# Redesigning a nanobody against a Thermococcus ArsR family transcriptional regulator

Target, an ArsR family transcriptional regulator from Thermococcus: MKSIRVMKALEDGPKTIEEIAETTKLPKMEVRRYLLRFLEQGKIESYQKDGKLFWKIREKDEAEEEFKYI

Starting nanobody, numbered sequentially along its chain: DVQLVESGGGLVQPGGSLRLSCAASGRTFSTNSMGWFRQAPGKEREFVVAINSDGSTIDAVSLEGRFTISRDNAKNTVYLQINSLRPEDTAVYYCASDDTLYLHLLEHELMYAYWGQGTLVTVSS

A model of the two together, with the target as the first chain:
């Protein structure tokens, strides 16, 4: 339930952890745990921009898309 | 939002010392955890040293205590003192910040939401 709210917060684009916490109404530390879990599972990735750490849903490359079924 | 600006990088000789500064600005009022990371050419970014709001510190054991962090809360600034500089210390040094974290978490770069753009330290061979 709460983890789904975190993943859904990323569906409309990359966000900082503070933006995710605000969107989900979850404590920042709890959001961090979900983000690290999703990162470990390969569902999301992070990058830096303008002095901030952003989180986004991982975009599959063409090779990965070619192997996707149904 | 917090903005971090590193300064103090430059060209130094082996055996020398250098002090880097990281000034925090924006709406940060008590930046609680501050860390220093570095990235040498062609290598992954690595942890150097960090300080928590209570003044407790953790450093990378491999750096043999040559790197010391301190903070000046009146200036919203942290410092990195680098002693006994070696050519392998050549890197871009980054300052990072987040809310207070457990001490053992401070070495993990993904714990930090705010990052400076880095300052280059070059140690001549």
């Amino acid at each position: 339930m709460k983890s789904i709210r975190v993943m859904k917060a990323l569906e409309d684009g990359p966000k900082t952890i503070e933006e995710i916490a605000e969107t989900t109404k979850l404590p920042k530390m709890e959001v961090r745990r979900y983000l690290l879990r999703f990162l470990e599972q390969g569902k999301i990735e992070s990058y830096q921009k303008d002095g901030k750490l952003f989180w986004k849903i991982r975009e599959k490359d063409e090779a990965e898309e070619e192997f996707k079924y149904i | 939002d917090v903005q971090l600006v590193e300064s103090g990088g430059g060209l130094v000789q082996p055996g020398g010392s250098l002090r880097l500064s990281c000034a925090a600005s924006g709406r940060t009022f008590s930046t609680n955890s501050m860390g220093w990371f570095r990235q040498a050419p062609g290598k992954e970014r690595e942890f150097v040293v960090a300080i928590n709001s209570d003044g407790s510190t953790i450093d990378a054991v491999s750096l043999e205590g040559r790197f010391t962090i301190s903070r000046d809360n009146a200036k919203n600034t942290v410092y990195l003192q680098i002693n006994s500089l070696r050519p392998e210390d050549t890197a871009v040094y980054y300052c990072a910040s987040d809310d207070t974290l457990y001490l053992h978490l401070l070495e993990h770069e993904l714990m930090y939401a705010y990052w400076g753009q880095g300052t280059l330290v070059t140690v001549s061979s």

Nothing here is measured in a lab: every structure and every effect on binding is a computed prediction.

## Round 1: positions 32, 110 and 113

The predicted effect on binding of N to Y at position 32, L to V at position 110 and A to G at position 113 is positive. In the binder's CDR3, L110 rests on the target's L53 and W55, whereas V110 keeps W55 and meets the helix residues L35 and L36. The shorter side chain may suit this hydrophobic patch better.

Binder G113 preserves the backbone hydrogen bond to target L53, and position 32, in CDR1, has no lasting contact before or after. No replacement can be credited alone, and all three enter the new incumbent.

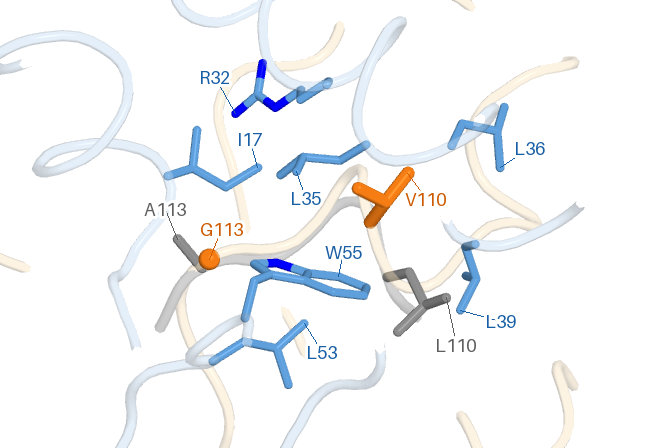
L to V at position 110 and A to G at position 113 near target L35, L36, L53 and W55, with old side chains gray, new ones orange and target residues blue. The close-ups each come from a single predicted structure, whose polar contacts are dashed; the discussion ignores those that don't recur across predictions.

## Round 2: positions 100, 112 and 113

Upon replacing T with V at position 100, Y with H at position 112 and G with P at position 113, the complex is predicted to form far less readily. No reliable pose emerges, so only the old contacts offer clues. Valine lacks the hydroxyl with which T100 can hydrogen-bond to target R32, and proline lacks the backbone NH that position 113 may need to pair with target L53. Binder Y112 only grazes L53. The incumbent stays.

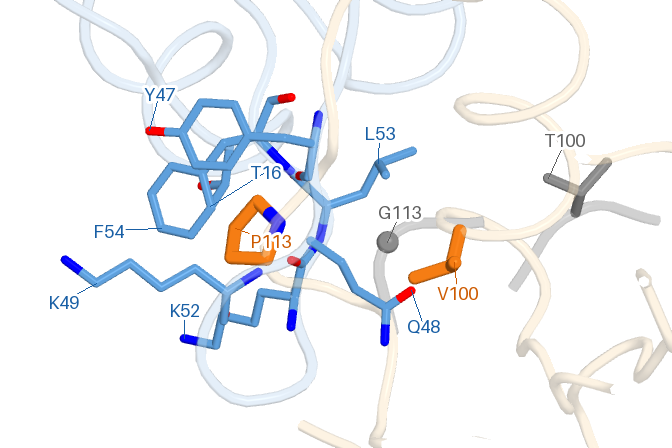
G to P at position 113 and T to V at position 100, overlaid on the incumbent's pose, with target Q48, K52 and L53.

## Round 3: position 101

For the variant with L to N at position 101, we'd expect stronger binding than the incumbent's. Neither side chain holds a steady contact with the target, so direct contacts don't explain the gain. The loop may settle differently: binder V110 now packs against target R32 and binder M111 against target M29, while binder E109 loses a hydrogen bond to target S46. N101 is carried forward.

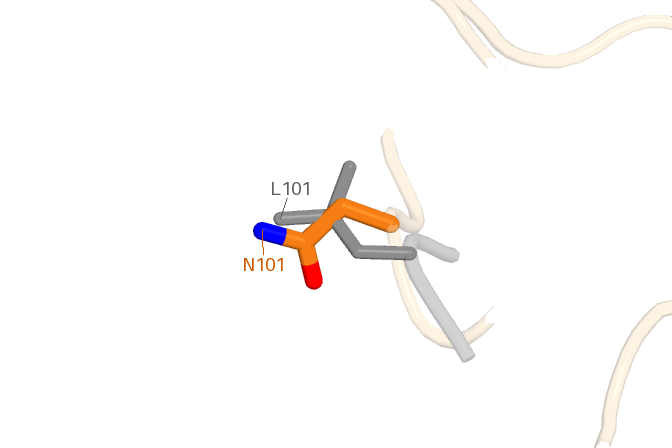
L to N at position 101, with no target residue near enough to draw.

## Round 4: positions 102, 112 and 114

Together, Y to W at position 102, Y to I at position 112 and Y to N at position 114 are expected to weaken binding severely. The variant has no dependable pose. In the incumbent, Y102 lies against target M29, Y114 lies against target K52, and Y112 brushes target L53. Altering those packing surfaces could be costly, but the three effects can't be separated.

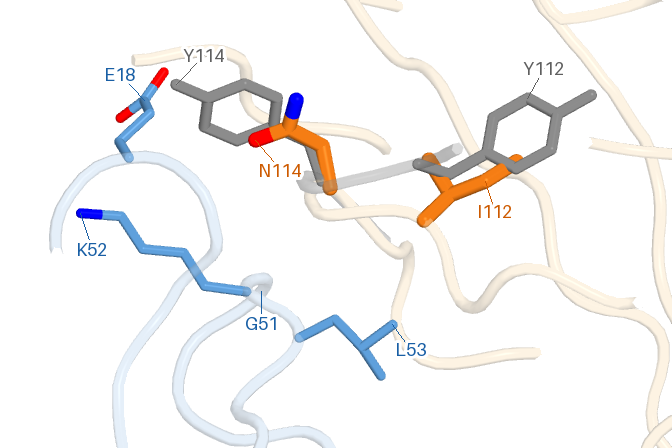
Y to N at position 114 and Y to I at position 112, overlaid on the incumbent's pose, with target E18, G51, K52 and L53.

## Round 5: position 110

As a result of V to S at position 110, predicted affinity decreases sharply. V110 nestles among the target's R32, L35, L36 and W55, whereas the serine variant cannot be placed with confidence. A small, polar side chain probably leaves this greasy patch poorly covered. The incumbent keeps valine.

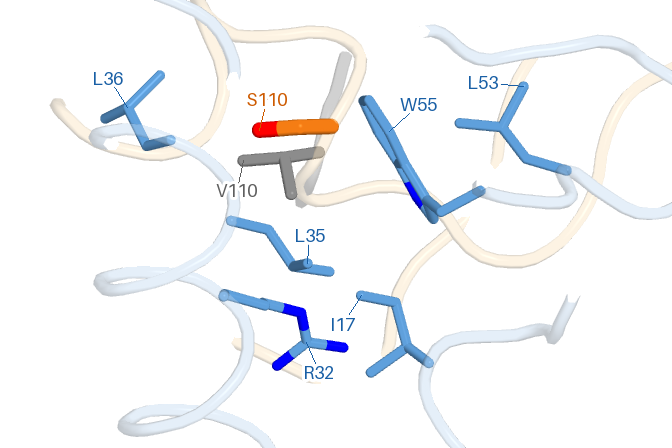
V to S at position 110, overlaid on the incumbent's pose, with target R32, L35, L36 and W55.

## Round 6: positions 99, 102 and 114

The computed effect on binding of D to N at position 99, Y to D at position 102 and Y to H at position 114 is strongly negative. Neutral N99 gives up the salt bridges to target K28 and R32, D102 no longer packs against target M29, and H114 only skims target G51 and K52. The binder also loses the salt bridge from D98 to K28 and the backbone bond from G113 to target L53. New hydrogen bonds to target S46 and R32 apparently cannot compensate.

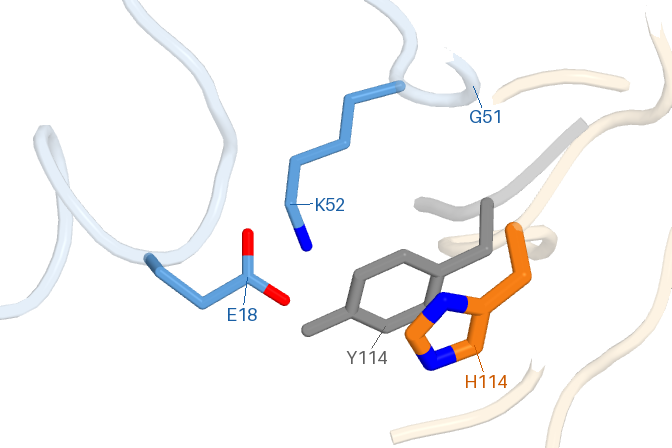
Y to H at position 114, with target E18, G51 and K52.

## Round 7: position 100

Upon replacing T with A at position 100, the complex is predicted to form more readily. By this stage threonine makes only glancing contact with target M29 and R32, and alanine does the same. The one other change is that binder V110 stops packing against R32, so the contacts leave the gain unexplained. A100 joins the incumbent.

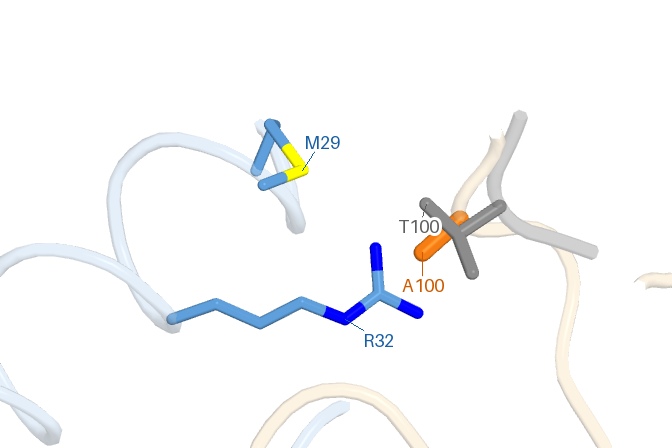
T to A at position 100, with target M29 and R32.

## Round 8: position 110

For the variant with V to L at position 110, we'd expect much weaker binding than the incumbent's. Restoring the original leucine keeps contact with target L36 and W55 but trades L35 for L53. Elsewhere, binder D99 loses its salt bridge to target R32, and binder H108 and M111 come away from target L36 and M29, respectively.

Leucine's extra length may push the loop off the helix. Alongside the serine result, this suggests that the site selects for shape as well as hydrophobicity.

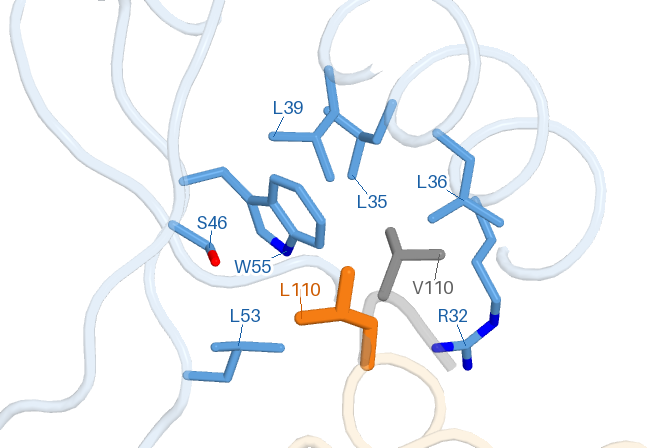
V to L at position 110, with target L35, L36, L53 and W55.

## Round 9: position 99

D to Y at position 99 is expected to weaken binding. Aspartate forms salt bridges with both K28 and R32 on the target, while tyrosine merely brushes R32. Binder V110 gains packing and a backbone hydrogen bond with R32, but this basic patch seems to favor a negative charge, and D99 stays.

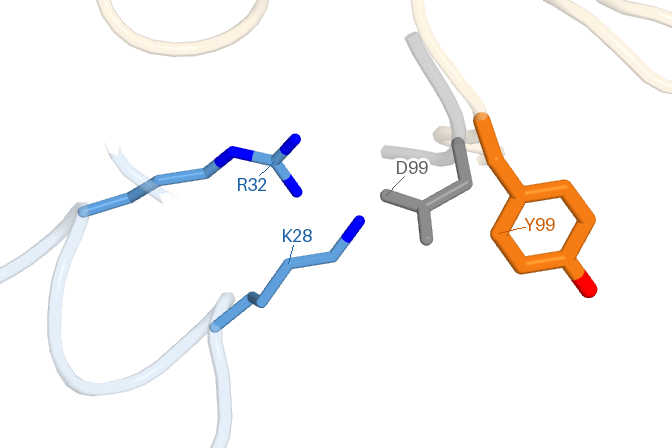
D to Y at position 99, with target K28 and R32.

## Round 10: position 113

As a result of G to Y at position 113, modelled affinity decreases. Tyrosine keeps the backbone bond to target L53 and adds packing against target T16, E18 and K52. However, the salt bridges from binder D98 to target K28 and from binder D99 to target R32 disappear. Making room for the ring may displace these aspartates, at a cost the added contacts don't repay.

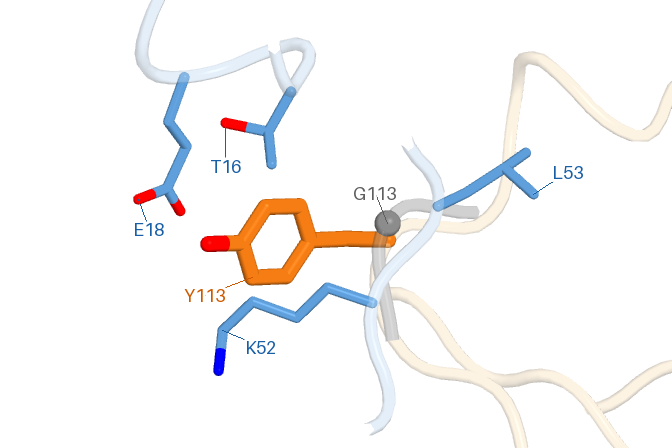
G to Y at position 113, with target T16, E18, K52 and L53.

## Round 11: positions 110, 112 and 113

The predicted effect on binding of V to S at position 110, Y to W at position 112 and G to E at position 113 is strongly negative. No credible pose is found. Serine, already damaging alone, again removes the valine that covers target L35, L36 and W55. That could be explanation enough, so little can be inferred about W112 or E113.

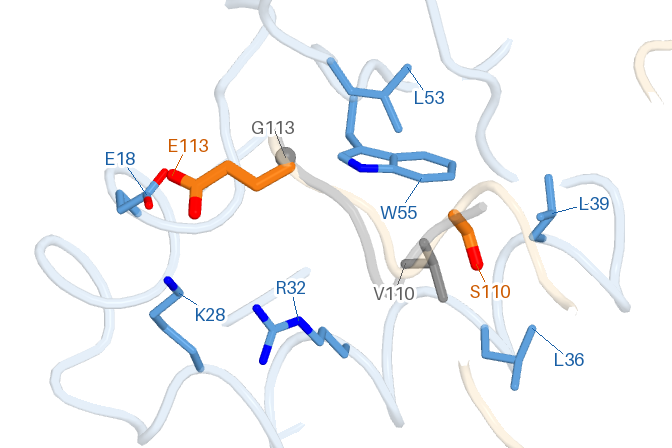
V to S at position 110 and G to E at position 113, overlaid on the incumbent's pose, with target E18, L36, L53 and W55.

## Round 12: position 114

Upon replacing Y with F at position 114, the complex is predicted to form about as readily. Phenylalanine loses the hydrogen bond to target E18 but still packs against target K52. The ring therefore seems to matter more than the hydroxyl. With no clear gain, the incumbent retains Y114.

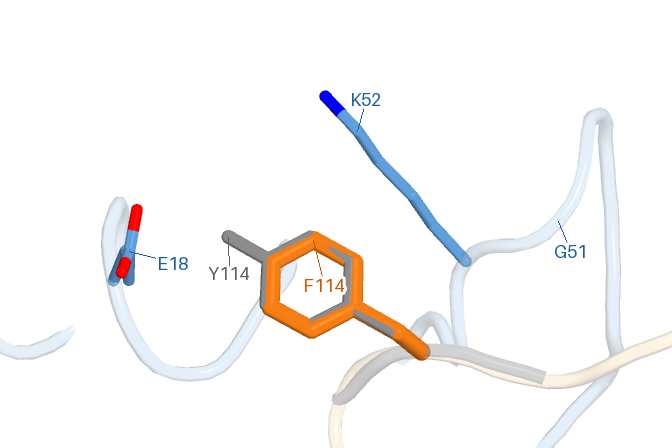
Y to F at position 114, with target E18, G51 and K52.

## Round 13: position 114

For the variant with Y to E at position 114, we'd expect far weaker binding than the incumbent's. Glutamate makes a salt bridge with target K52, but the packing against that lysine and the hydrogen bond to target E18 are gone. Since phenylalanine does without the hydrogen bond, the missing ring is the likelier cause, perhaps compounded by placing an acid near E18.

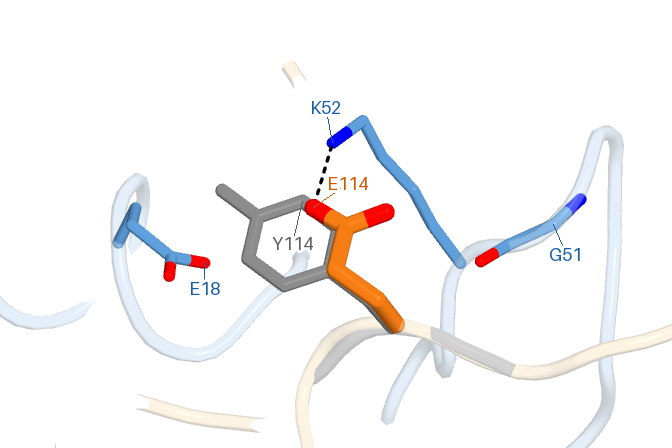
Y to E at position 114, with target E18, G51 and K52.

## Round 14: position 111

M to I at position 111 is expected to weaken binding. Methionine packs against both M29 and R32 on the target helix. Isoleucine keeps R32 and adds a backbone hydrogen bond to it, but loses M29. A long, flexible side chain probably spans the two residues better than a shorter, branched one, and M111 remains.

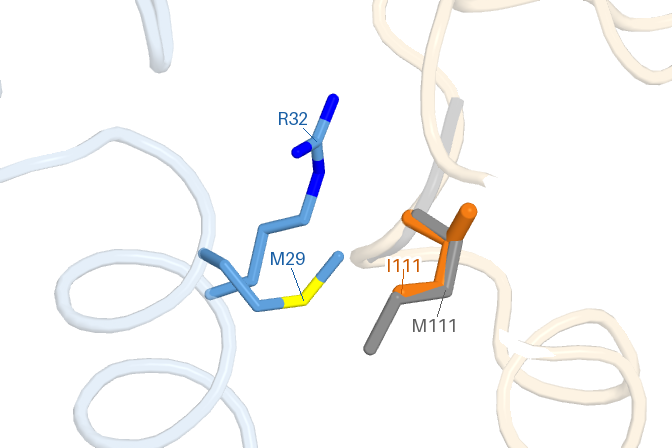
M to I at position 111, with target M29 and R32.

## Round 15: positions 109, 110 and 113

As a result of E to I at position 109, V to Y at position 110 and G to W at position 113, predicted affinity falls steeply. The variant yields no trustworthy pose. Binder E109 has only slight contact with target S46 and L53, so suspicion falls on the two large rings. Each occupies a position where added bulk has already fared badly, though neither is tested alone.

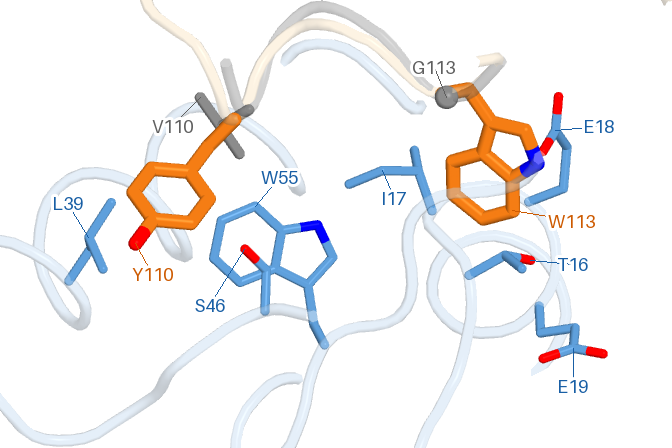
V to Y at position 110 and G to W at position 113, overlaid on the incumbent's pose, with target T16, E18, L39 and W55.

## Round 16: positions 98, 100 and 110

The computed effect on binding of D to Q at position 98, A to W at position 100 and V to E at position 110 is strongly negative. How this variant would sit is uncertain. Glutamine removes a like-charge approach to target E18, but also the charge that pairs with target K28 and R32. Tryptophan adds bulk near target M29, and glutamate brings a charge to the hydrophobic patch. Any of these could contribute.

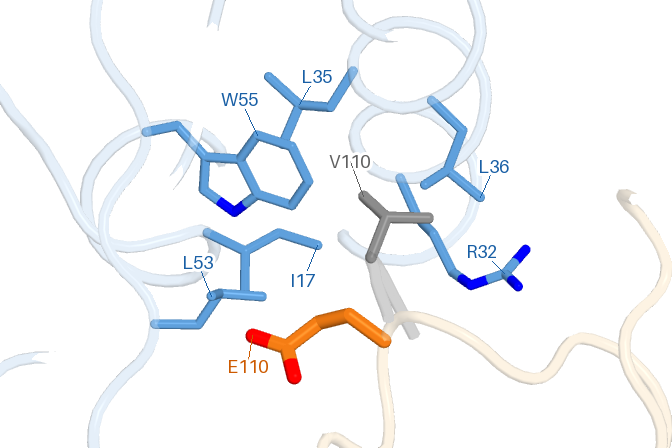
V to E at position 110, with target L35, L36, L53 and W55.

## Round 17: positions 100, 105 and 111

Upon replacing A with G at position 100, L with E at position 105 and M with L at position 111, the complex is predicted to form much less readily. No convincing pose results. In the incumbent, all three residues lie near target M29, but only M111 packs against it. Leucine may fall short as isoleucine does, although a looser backbone at G100 or the new charge at E105 could also matter.

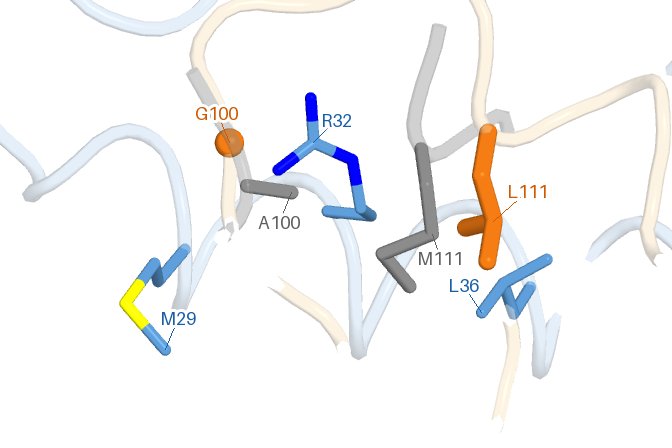
M to L at position 111 and A to G at position 100, with target M29, R32 and L36.

## Round 18: positions 100, 110 and 114

For the variant with A to N at position 100, V to A at position 110 and Y to L at position 114, we'd expect much weaker binding than the incumbent's. N100 gains packing against target M29 and R32. However, A110 retains only W55 of the target's hydrophobic patch, and L114 leaves target E18 and K52, just grazing G51. Salt bridges from binder D1 to K52 and from binder D98 to target K28 also vanish. These losses plausibly outweigh the gain.

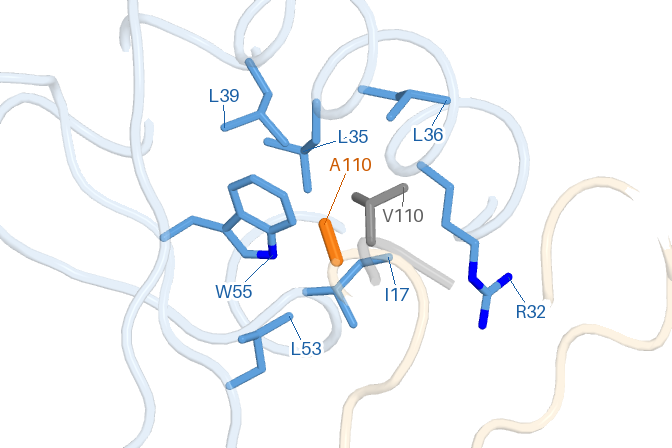
V to A at position 110, with target L35, L36 and W55.

## Round 19: position 113

G to K at position 113 is expected to weaken binding greatly. Lysine keeps the backbone bond to target L53 and forms a salt bridge with target E18, but also presses against the like-charged target K52. Binder Y114 loses its hydrogen bond to E18, and binder D98 its salt bridge to target K28. As with tyrosine, a large side chain here seems to disturb its neighbors, and repulsion may add to the cost.

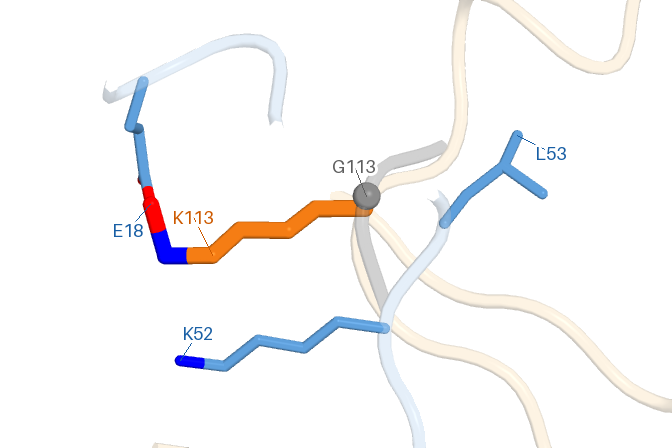
G to K at position 113, with target E18, K52 and L53.

## The final design and what the target wants

The best design is the incumbent from round 7: DVQLVESGGGLVQPGGSLRLSCAASGRTFSTYSMGWFRQAPGKEREFVVAINSDGSTIDAVSLEGRFTISRDNAKNTVYLQINSLRPEDTAVYYCASDDANYLHLLEHEVMYGYWGQGTLVTVSS

It carries N to Y at position 32, T to A at position 100, L to N at position 101, L to V at position 110 and A to G at position 113. Its interface is modelled with confidence, and it is predicted to bind far better than the starting nanobody.

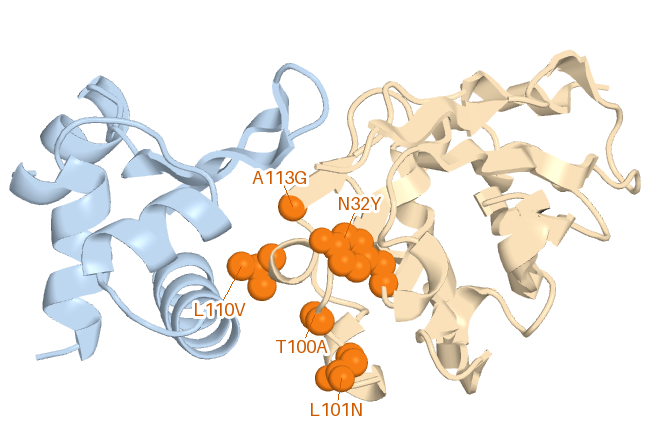
The whole final complex, with the target pale blue, the binder pale orange and side chains that differ from the start as orange spheres.

Along the target helix, the predictions favor a compact, branched hydrophobic residue at binder position 110, where valine covers target L35 and L36 and the nearby strand's W55. They favor methionine at 111, spanning target M29 and R32, and aspartates at 98 and 99 facing target K28 and R32, although 98 is never varied alone. Alanine at 100 and asparagine at 101 are also preferred, for reasons the contacts don't reveal.

Along the target strand, they favor glycine at binder position 113, whose backbone pairs with target L53, and tyrosine or phenylalanine at 114 against target K52. The binder's framework completes the modelled interface through untested positions: D1 pairs with K52, R45 and G116 hydrogen-bond to target Q48, and W115 packs against Q48 and L53 while its backbone bonds to target G51.

The predictions argue against polar or longer side chains at 110, bulk at 113, shortening 111, and removing the charge at 99 or the ring at 114. A new salt bridge or extra packing is not favored when it comes at the expense of these existing contacts.